# Designing a nanobody against a chagasin domain protein

The target is a proteinase inhibitor I42 chagasin domain-containing protein from Erwiniaceae.

Target sequence: MNVIKTGLSLLLMAVIPPSFAAEKTKLPAQATAKVNAQFEVKLPSNPTTGYNWIVRQLPEQVALTGMDYAQSPDCKAGMVGCGGTTTLRFKALKAGTGKLIVQYARPWDALTNEAATINIHVAE

Starting nanobody, numbered sequentially along the chain: EVQLQASGGGLVQPGGSLRLSCAASGISIGKYMMSWYRQAPGKQREVVATITSDGSTEYQDSVEGRFTISRDMAKNTVYLQMNSLKPEDTAVYFCNAKSFGSSYEEYWGQGTQVTVSS

Co-folded model of the target and the binder:
């Protein structure tokens, strides 16, 4: 009695249940530039809430040259409160690594220790 | 883990109505700006309705008067009542939550399909 063993490689397909986990948007963690270059850091914001990005610590390697807001291109006519992007503009002054510390807050509130750190690297 | 489960989409004739639901867990919707976005094939995603944490609402011009955003704090659920539906309303509808508090948070749900077709 000859038993033919057919070698069927059973690919074990993991049954992945449907996920309703929301996707979280991330803030930038770092920026790089060369000495004397201009560069930007973009942060999501909605100034209609009274909240703005506050620079808590500016590293010595850069100068802040500007800060401006632009509404999201996702917004359509008739909507202004949908949010957008605050752009921080810098001039790189000297080589090195430093920390940009920013906080999203209302300027009239007492500030907390809840801030974001963005590592700045300036190359020669 | 934050979840934003959108449901209530489907196929409907022009002039019909649908009610979308976004059931949230892992966040309290009362602390977030809750929005419905939509994306039609080949088009950019766009916001259609928003309800802020204080309950204020805002609508895209093309849906104002036809769509109503609302929330039930006890069920932690946001709704979009869509009336007088048109073929141009055909899209995937996404629930979005934003917090502009001491740290920025943003979450996107998976979406639900709405098809308006005769």
């Amino acid at each position: 009695m000859n038993v033919i063993k057919t070698g069927l490689s059973l690919l074990l397909m993991a049954v992945i249940p449907p996920s309703f986990a929301a996707e979280k948007t991330k803030l930038p963690a770092q920026a790089t530039a060369k000495v004397n270059a201009q560069f930007e850091v973009k942060l999501p914001s909605n100034p209609t809430t009274g909240y703005n990005w506050i620079v808590r610590q500016l590293p010595e390697q850069v100068a802040l040259t500007g800060m401006d807001y632009a509404q999201s291109p996702d917004c359509k006519a008739g909507m202004v409160g949908c949010g957008g992007t605050t752009t921080l503009r810098f001039k790189a002054l000297k080589a090195g690594t430093g920390k940009l510390i920013v906080q999203y807050a209302r300027p009239w509130d007492a500030l907390t220790n809840e801030a974001a750190t963005i590592n700045i690297h300036v190359a020669e | 883990e934050v979840q934003l489960q959108a449901s209530g989409g489907g196929l409907v004739q022009p002039g019909g109505s649908l009610r979308l639901s976004c059931a949230a867990s892992g966040i309290s919707i009362g602390k977030y700006m809750m929005s419905w976005y939509r994306q039609a094939p080949g088009k950019q995603r766009e916001v259609v309705a928003t309800i802020t944490s204080d309950g204020s609402t805002e609508y895209q011009d093309s849906v104002e008067g036809r769509f109503t955003i609302s929330r039930d704090m006890a069920k932690n659920t946001v709704y979009l009542q869509m009336n007088s539906l048109k073929p141009e309303d055909t899209a995937v509808y996404f629930c979005n939550a934003k917090s502009f508090g001491s740290s920025y948070e943003e979450y996107w749900g998976q979406g639900t399909q709405v098809t308006v077709s005769s």

All structures and binding outcomes here are computed by a prediction model, not measured in a laboratory.

## What do M33S, E58L, S102K and Y104H do?

This candidate is a poorer predicted binder than the start and is set aside. Originally, nanobody E58 hydrogen-bonds to the backbone of target V80 and G81, which leucine's side chain cannot do. In CDR3, S102 rests against target E114 and Y104 against target P44, while M33 in CDR1 makes little contact. The candidate cannot be placed reliably, so the cause stays open.

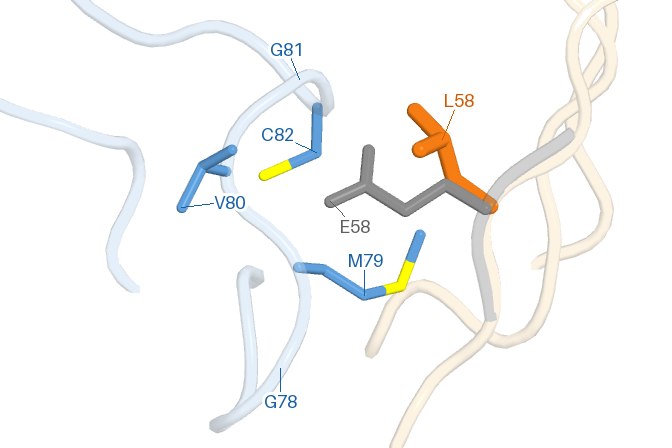
E58L is overlaid on the earlier pose near target M79, V80 and G81, with the old side chain gray, the new one orange and target residues blue. Here and below, any dashes link polar atoms that lie close in one sampled model; the discussion ignores those that don't recur across predictions.

## How does F100E fare?

The modelled interaction gets much stronger, making this the best design so far. In CDR3, F100 lies against target S45, N46, T49 and Y104, whereas glutamate only grazes T49 and Y51. Meanwhile, framework Q44 and R45 gain contacts around target P73 and D74. Removing a bulky ring may let the nanobody settle differently, although the local contacts alone do not explain the gain.

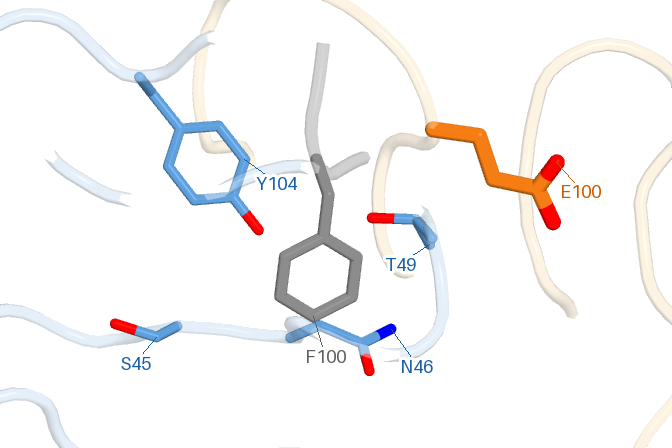
F100E is shown with target S45, N46, T49 and Y104.

## What happens with Y104I?

The replacement is expected to reduce affinity sharply and is dropped. By now, the nanobody's tyrosine sits against target P44, S45, W53 and Y104. Isoleucine keeps three of these but trades S45 for L27. A flat ring probably fits this patch of proline and aromatic residues better than a branched chain does.

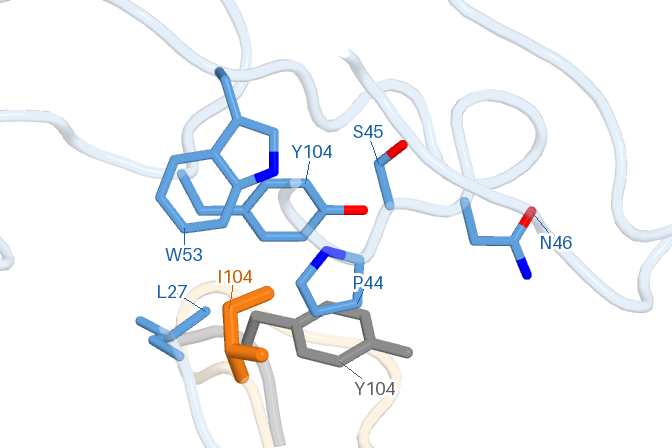
Nanobody Y104I is shown among target L27, P44, S45, W53 and Y104.

## What comes of M33F and S102P?

The pair gives a better predicted binder, and both carry forward. Where methionine only brushes the surface, F33 settles against target T49 and G81, plausibly because glycine leaves room for a ring. P102 gives up serine's hydrogen bond to target E114 but stays in contact, and it may stiffen CDR3. Nanobody E100 also gains a salt bridge to target R106. Neither replacement can be credited alone.

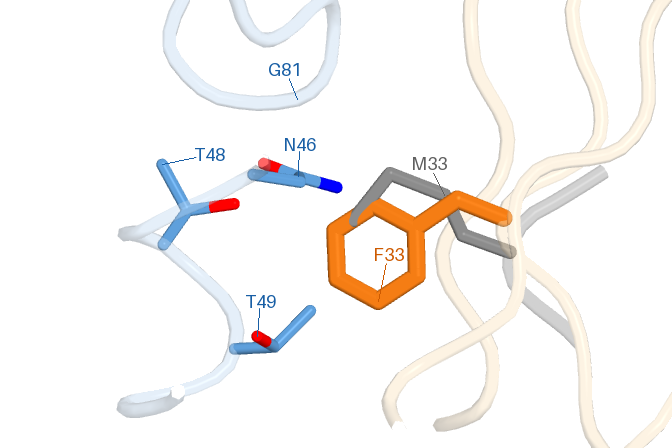
M33F is shown beside target N46, T48, T49 and G81.

## What do T50L, K98G, S103R and Y104F change?

Together they are expected to enhance affinity, and all four join the best design so far. In CDR2, L50 nestles against target G81 and C82, whereas threonine only skims M79. In CDR3, R103 turns a faint contact with target E114 into a salt bridge, and F104 keeps the tyrosine's four neighbours without its hydroxyl. G98 surrenders lysine's hydrogen bond to the target C82 backbone, so the set may include a cost as well as gains.

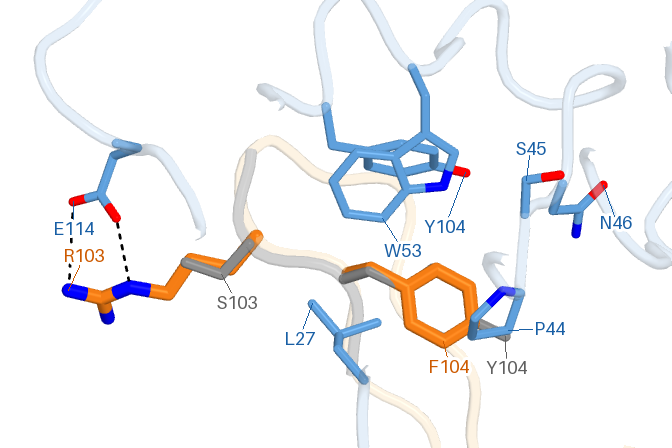
Nanobody Y104F and S103R are shown with target P44, S45, W53, Y104 and E114.

## How do F33S and F104Y work out?

The modelled interaction becomes much weaker, so both phenylalanines stay. S33 loses target T49 and hardly reaches G81, while the restored tyrosine no longer touches target W53. Several framework contacts with target D74 also disappear. Tyrosine served at 104 in earlier designs, which makes the lost ring at 33 a plausible cause, though the two are not separated.

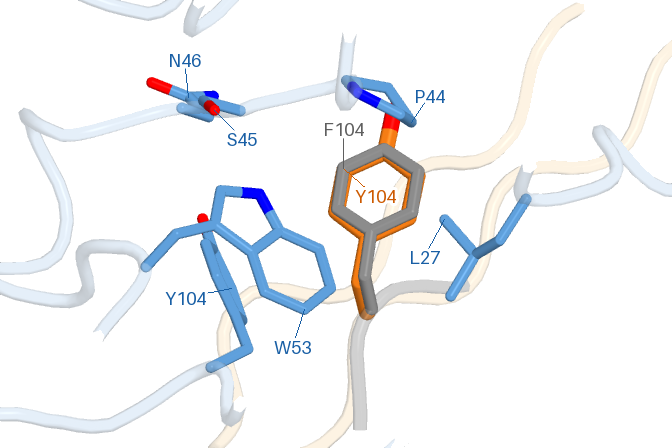
Nanobody F104Y is shown near target P44, S45, W53 and Y104.

## What does L50S do?

This is a poorer predicted binder, and leucine is retained. Serine gives up the contacts with target G81 and C82 and only grazes M79, much as the original threonine did. A small polar side chain seems unable to fill the space against this loop.

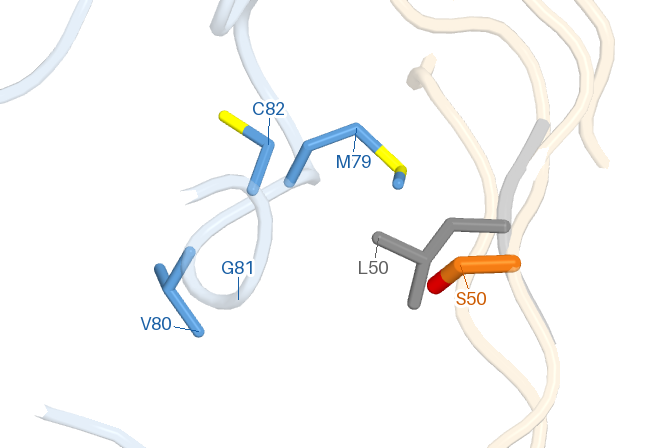
L50S is shown beside target M79, V80, G81 and C82.

## What follows from E100F and P102S?

Restoring these two starting residues is expected to reduce affinity greatly, and neither is kept. E100 rests against target T49, while F100 makes a backbone hydrogen bond to it. S102 contacts target Y51, which proline only brushes. These contacts do not account for the loss, but it agrees with the earlier preference for glutamate at 100.

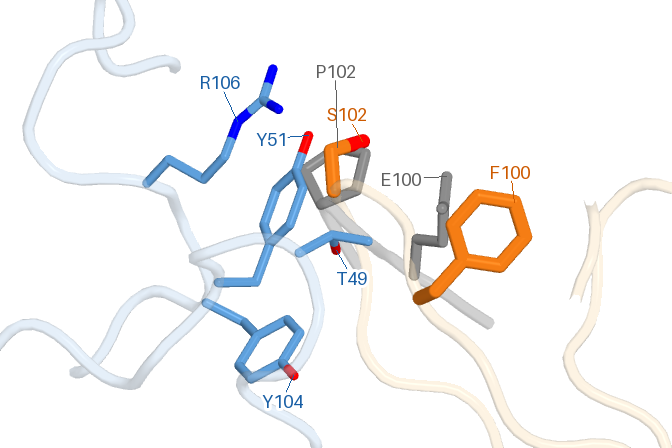
E100F and P102S are shown with target T49, Y51, Y104 and R106.

## How do Y59Q and Y107R fare?

The candidate is a far poorer predicted binder and is discarded. In CDR2, Q59 lacks the backbone hydrogen bond that Y59 makes to target K76, and nanobody D61 loses its salt bridge to that lysine. In CDR3, R107 still lies against target A22 and K24, but it brings a positive charge close to K24, which probably repels it.

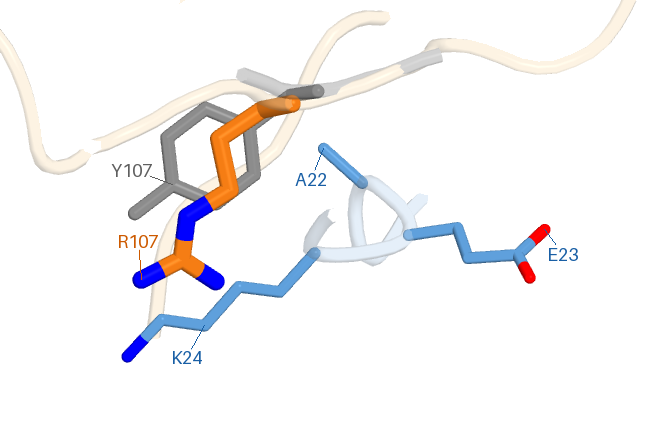
Y107R is shown next to target A22, E23 and K24.

## What happens with F33N, L50Y, F104L and Y107W?

Predicted affinity falls steeply, and none is adopted. N33 makes only faint contacts where phenylalanine covered target T49 and G81, and L104 loses target S45 and W53. Y50 adds contact with target M79 and a hydrogen bond to the G81 backbone, while W107 keeps target A22 and K24. Losing the rings at 33 and 104 may outweigh those additions.

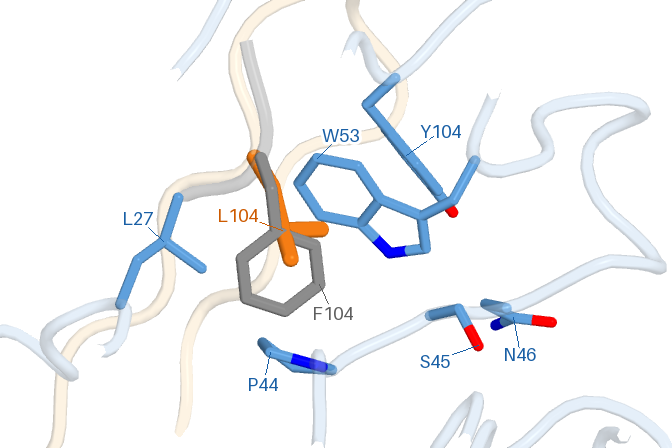
Nanobody F104L is shown among target P44, S45, W53 and Y104.

## What comes of Y59W and Y107R?

The modelled interaction gets weaker, and the best design so far stands. W59 loses the backbone hydrogen bond to target K76 and only skims A77, G78 and M79. R107 again sits near the like charge of target K24. The setback is smaller than with Y59Q, suggesting that tryptophan is better tolerated at 59 than glutamine.

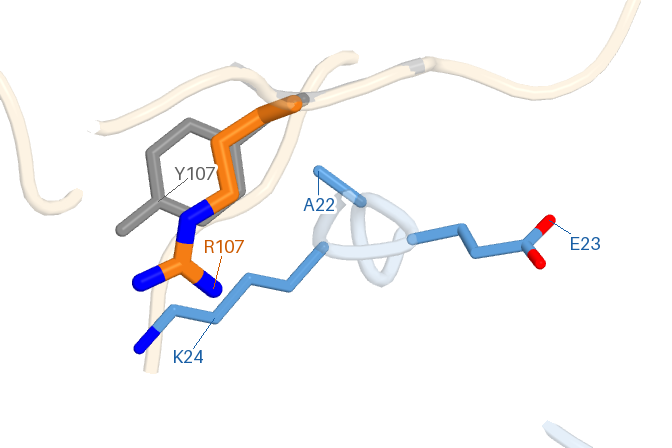
Y107R is shown with target A22, E23 and K24.

## What does S53P change?

Predicted binding stays about the same, and serine remains. Neither residue at this CDR2 position makes lasting contact with the target, which probably explains the indifference, despite small shifts in framework contacts.

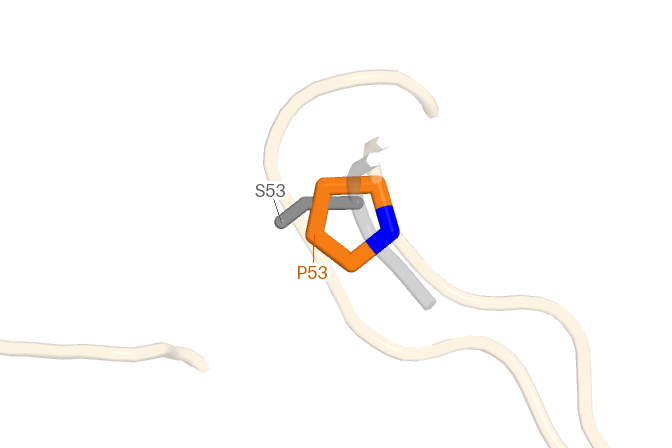
S53P is shown with no target residue close enough to draw.

## How does G101W work out?

The replacement is expected to reduce affinity severely and is rejected. G101, in CDR3, lightly touches target Y51 and Y104, whereas the tryptophan candidate has no dependable pose. There may be too little room for a side chain, or the loop may need glycine's backbone flexibility.

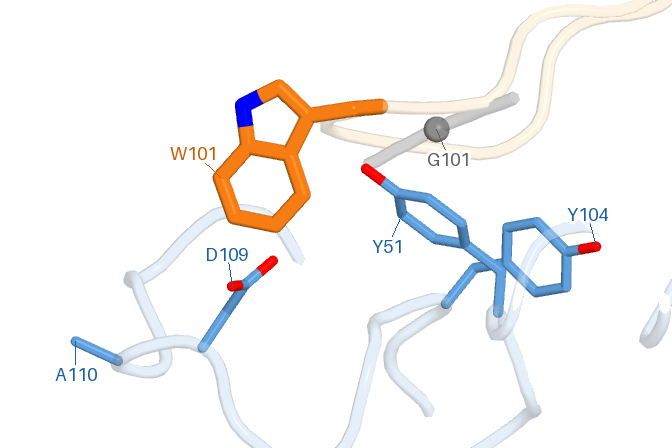
G101W is shown near target Y51, Y104, D109 and A110.

## What do E100W and Y107R do?

They make a much poorer predicted binder and are not carried forward. Beforehand, E100 contacts target T49, and Y107 contacts target A22 and K24. No trustworthy pose emerges afterwards. A large ring at 100 and a positive charge at 107 both echo earlier setbacks, so either could contribute.

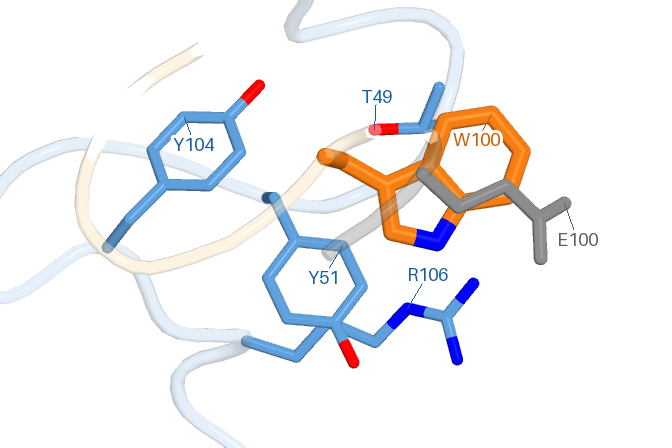
E100W is overlaid on the earlier pose beside target T49, Y51, Y104 and R106.

## What follows from L50V, G101K, F104E and E106L?

The modelled interaction weakens greatly, and the set is dropped. The model cannot position this candidate reliably, so explanations are tentative. Valine shortens the side chain facing target G81 and C82, lysine adds bulk at 101, and glutamate brings charge to the patch around target W53. Leucine replaces a CDR3 glutamate that hydrogen-bonds to target T25.

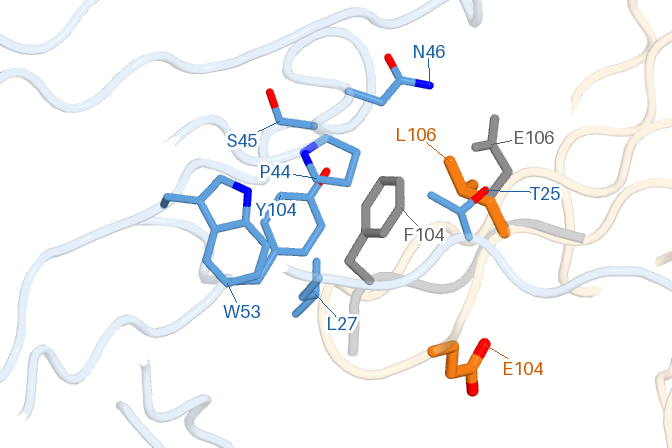
F104E and E106L are overlaid on the earlier pose near target T25, P44, W53 and Y104.

## How do G101F and Y107W fare?

This is a far poorer predicted binder, and neither replacement is kept. F101 presses against target Y51, which glycine only brushes, and W107 retains target A22 and K24. Elsewhere, the nanobody loses hydrogen bonds to target D74 and K76. Given the G101W result, bulk at 101 is the likelier cause.

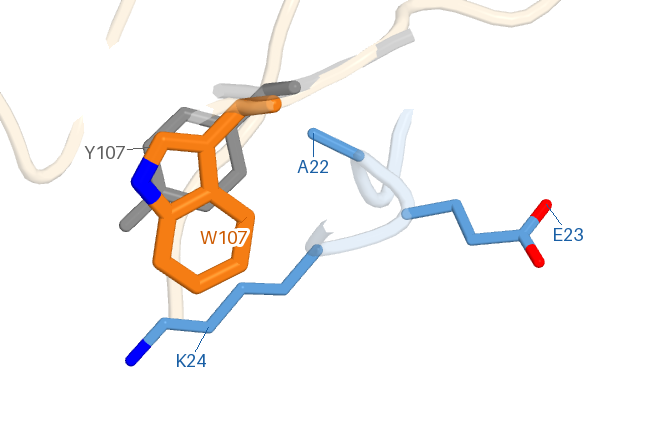
Y107W is shown beside target A22, E23 and K24.

## What does this target want from a binder?

The best design overall carries M33F, T50L, K98G, F100E, S102P, S103R and Y104F. It is a far better predicted binder than the start, with a confidently modelled interface.

Its sequence: EVQLQASGGGLVQPGGSLRLSCAASGISIGKYFMSWYRQAPGKQREVVALITSDGSTEYQDSVEGRFTISRDMAKNTVYLQMNSLKPEDTAVYFCNAGSEGPRFEEYWGQGTQVTVSS

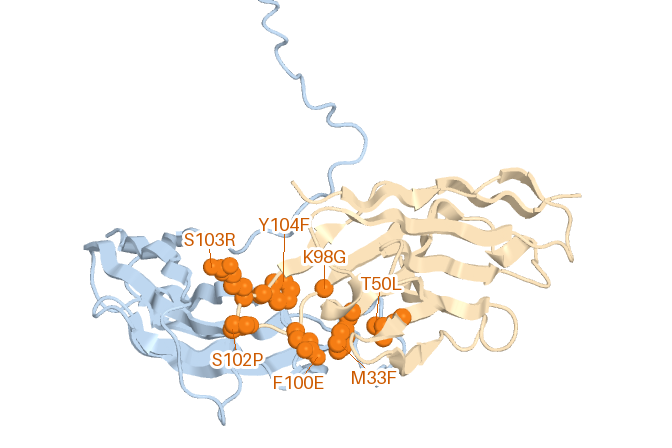
The whole final complex is shown with the target pale blue, the nanobody pale orange and side chains that differ from the start as orange spheres.

The predictions favor an aromatic ring at nanobody position 104, against target P44, S45, W53 and Y104, and leucine at 50, against target G81 and C82. They prefer glutamate to phenylalanine at 100 and favor keeping glycine at 101. F33 over target T49 and G81, P102, and R103 paired with target E114 also belong to the favored design, though none is tested alone.

Much of the modelled interface depends on residues left unchanged. Nanobody V2, L4, E106 and W108 form backbone hydrogen bonds along target F20 to T25, with Y107 against A22 and K24. Nanobody Q44, R45 and V47 engage target D74, while Y59 and D61 hold target K76.

The predictions argue against bulk at 100 or 101, a non-aromatic residue at 104 and a small polar one at 50. Less directly, they discourage losing the ring at 33, replacing Y59, or placing a positive charge at 107 beside target K24.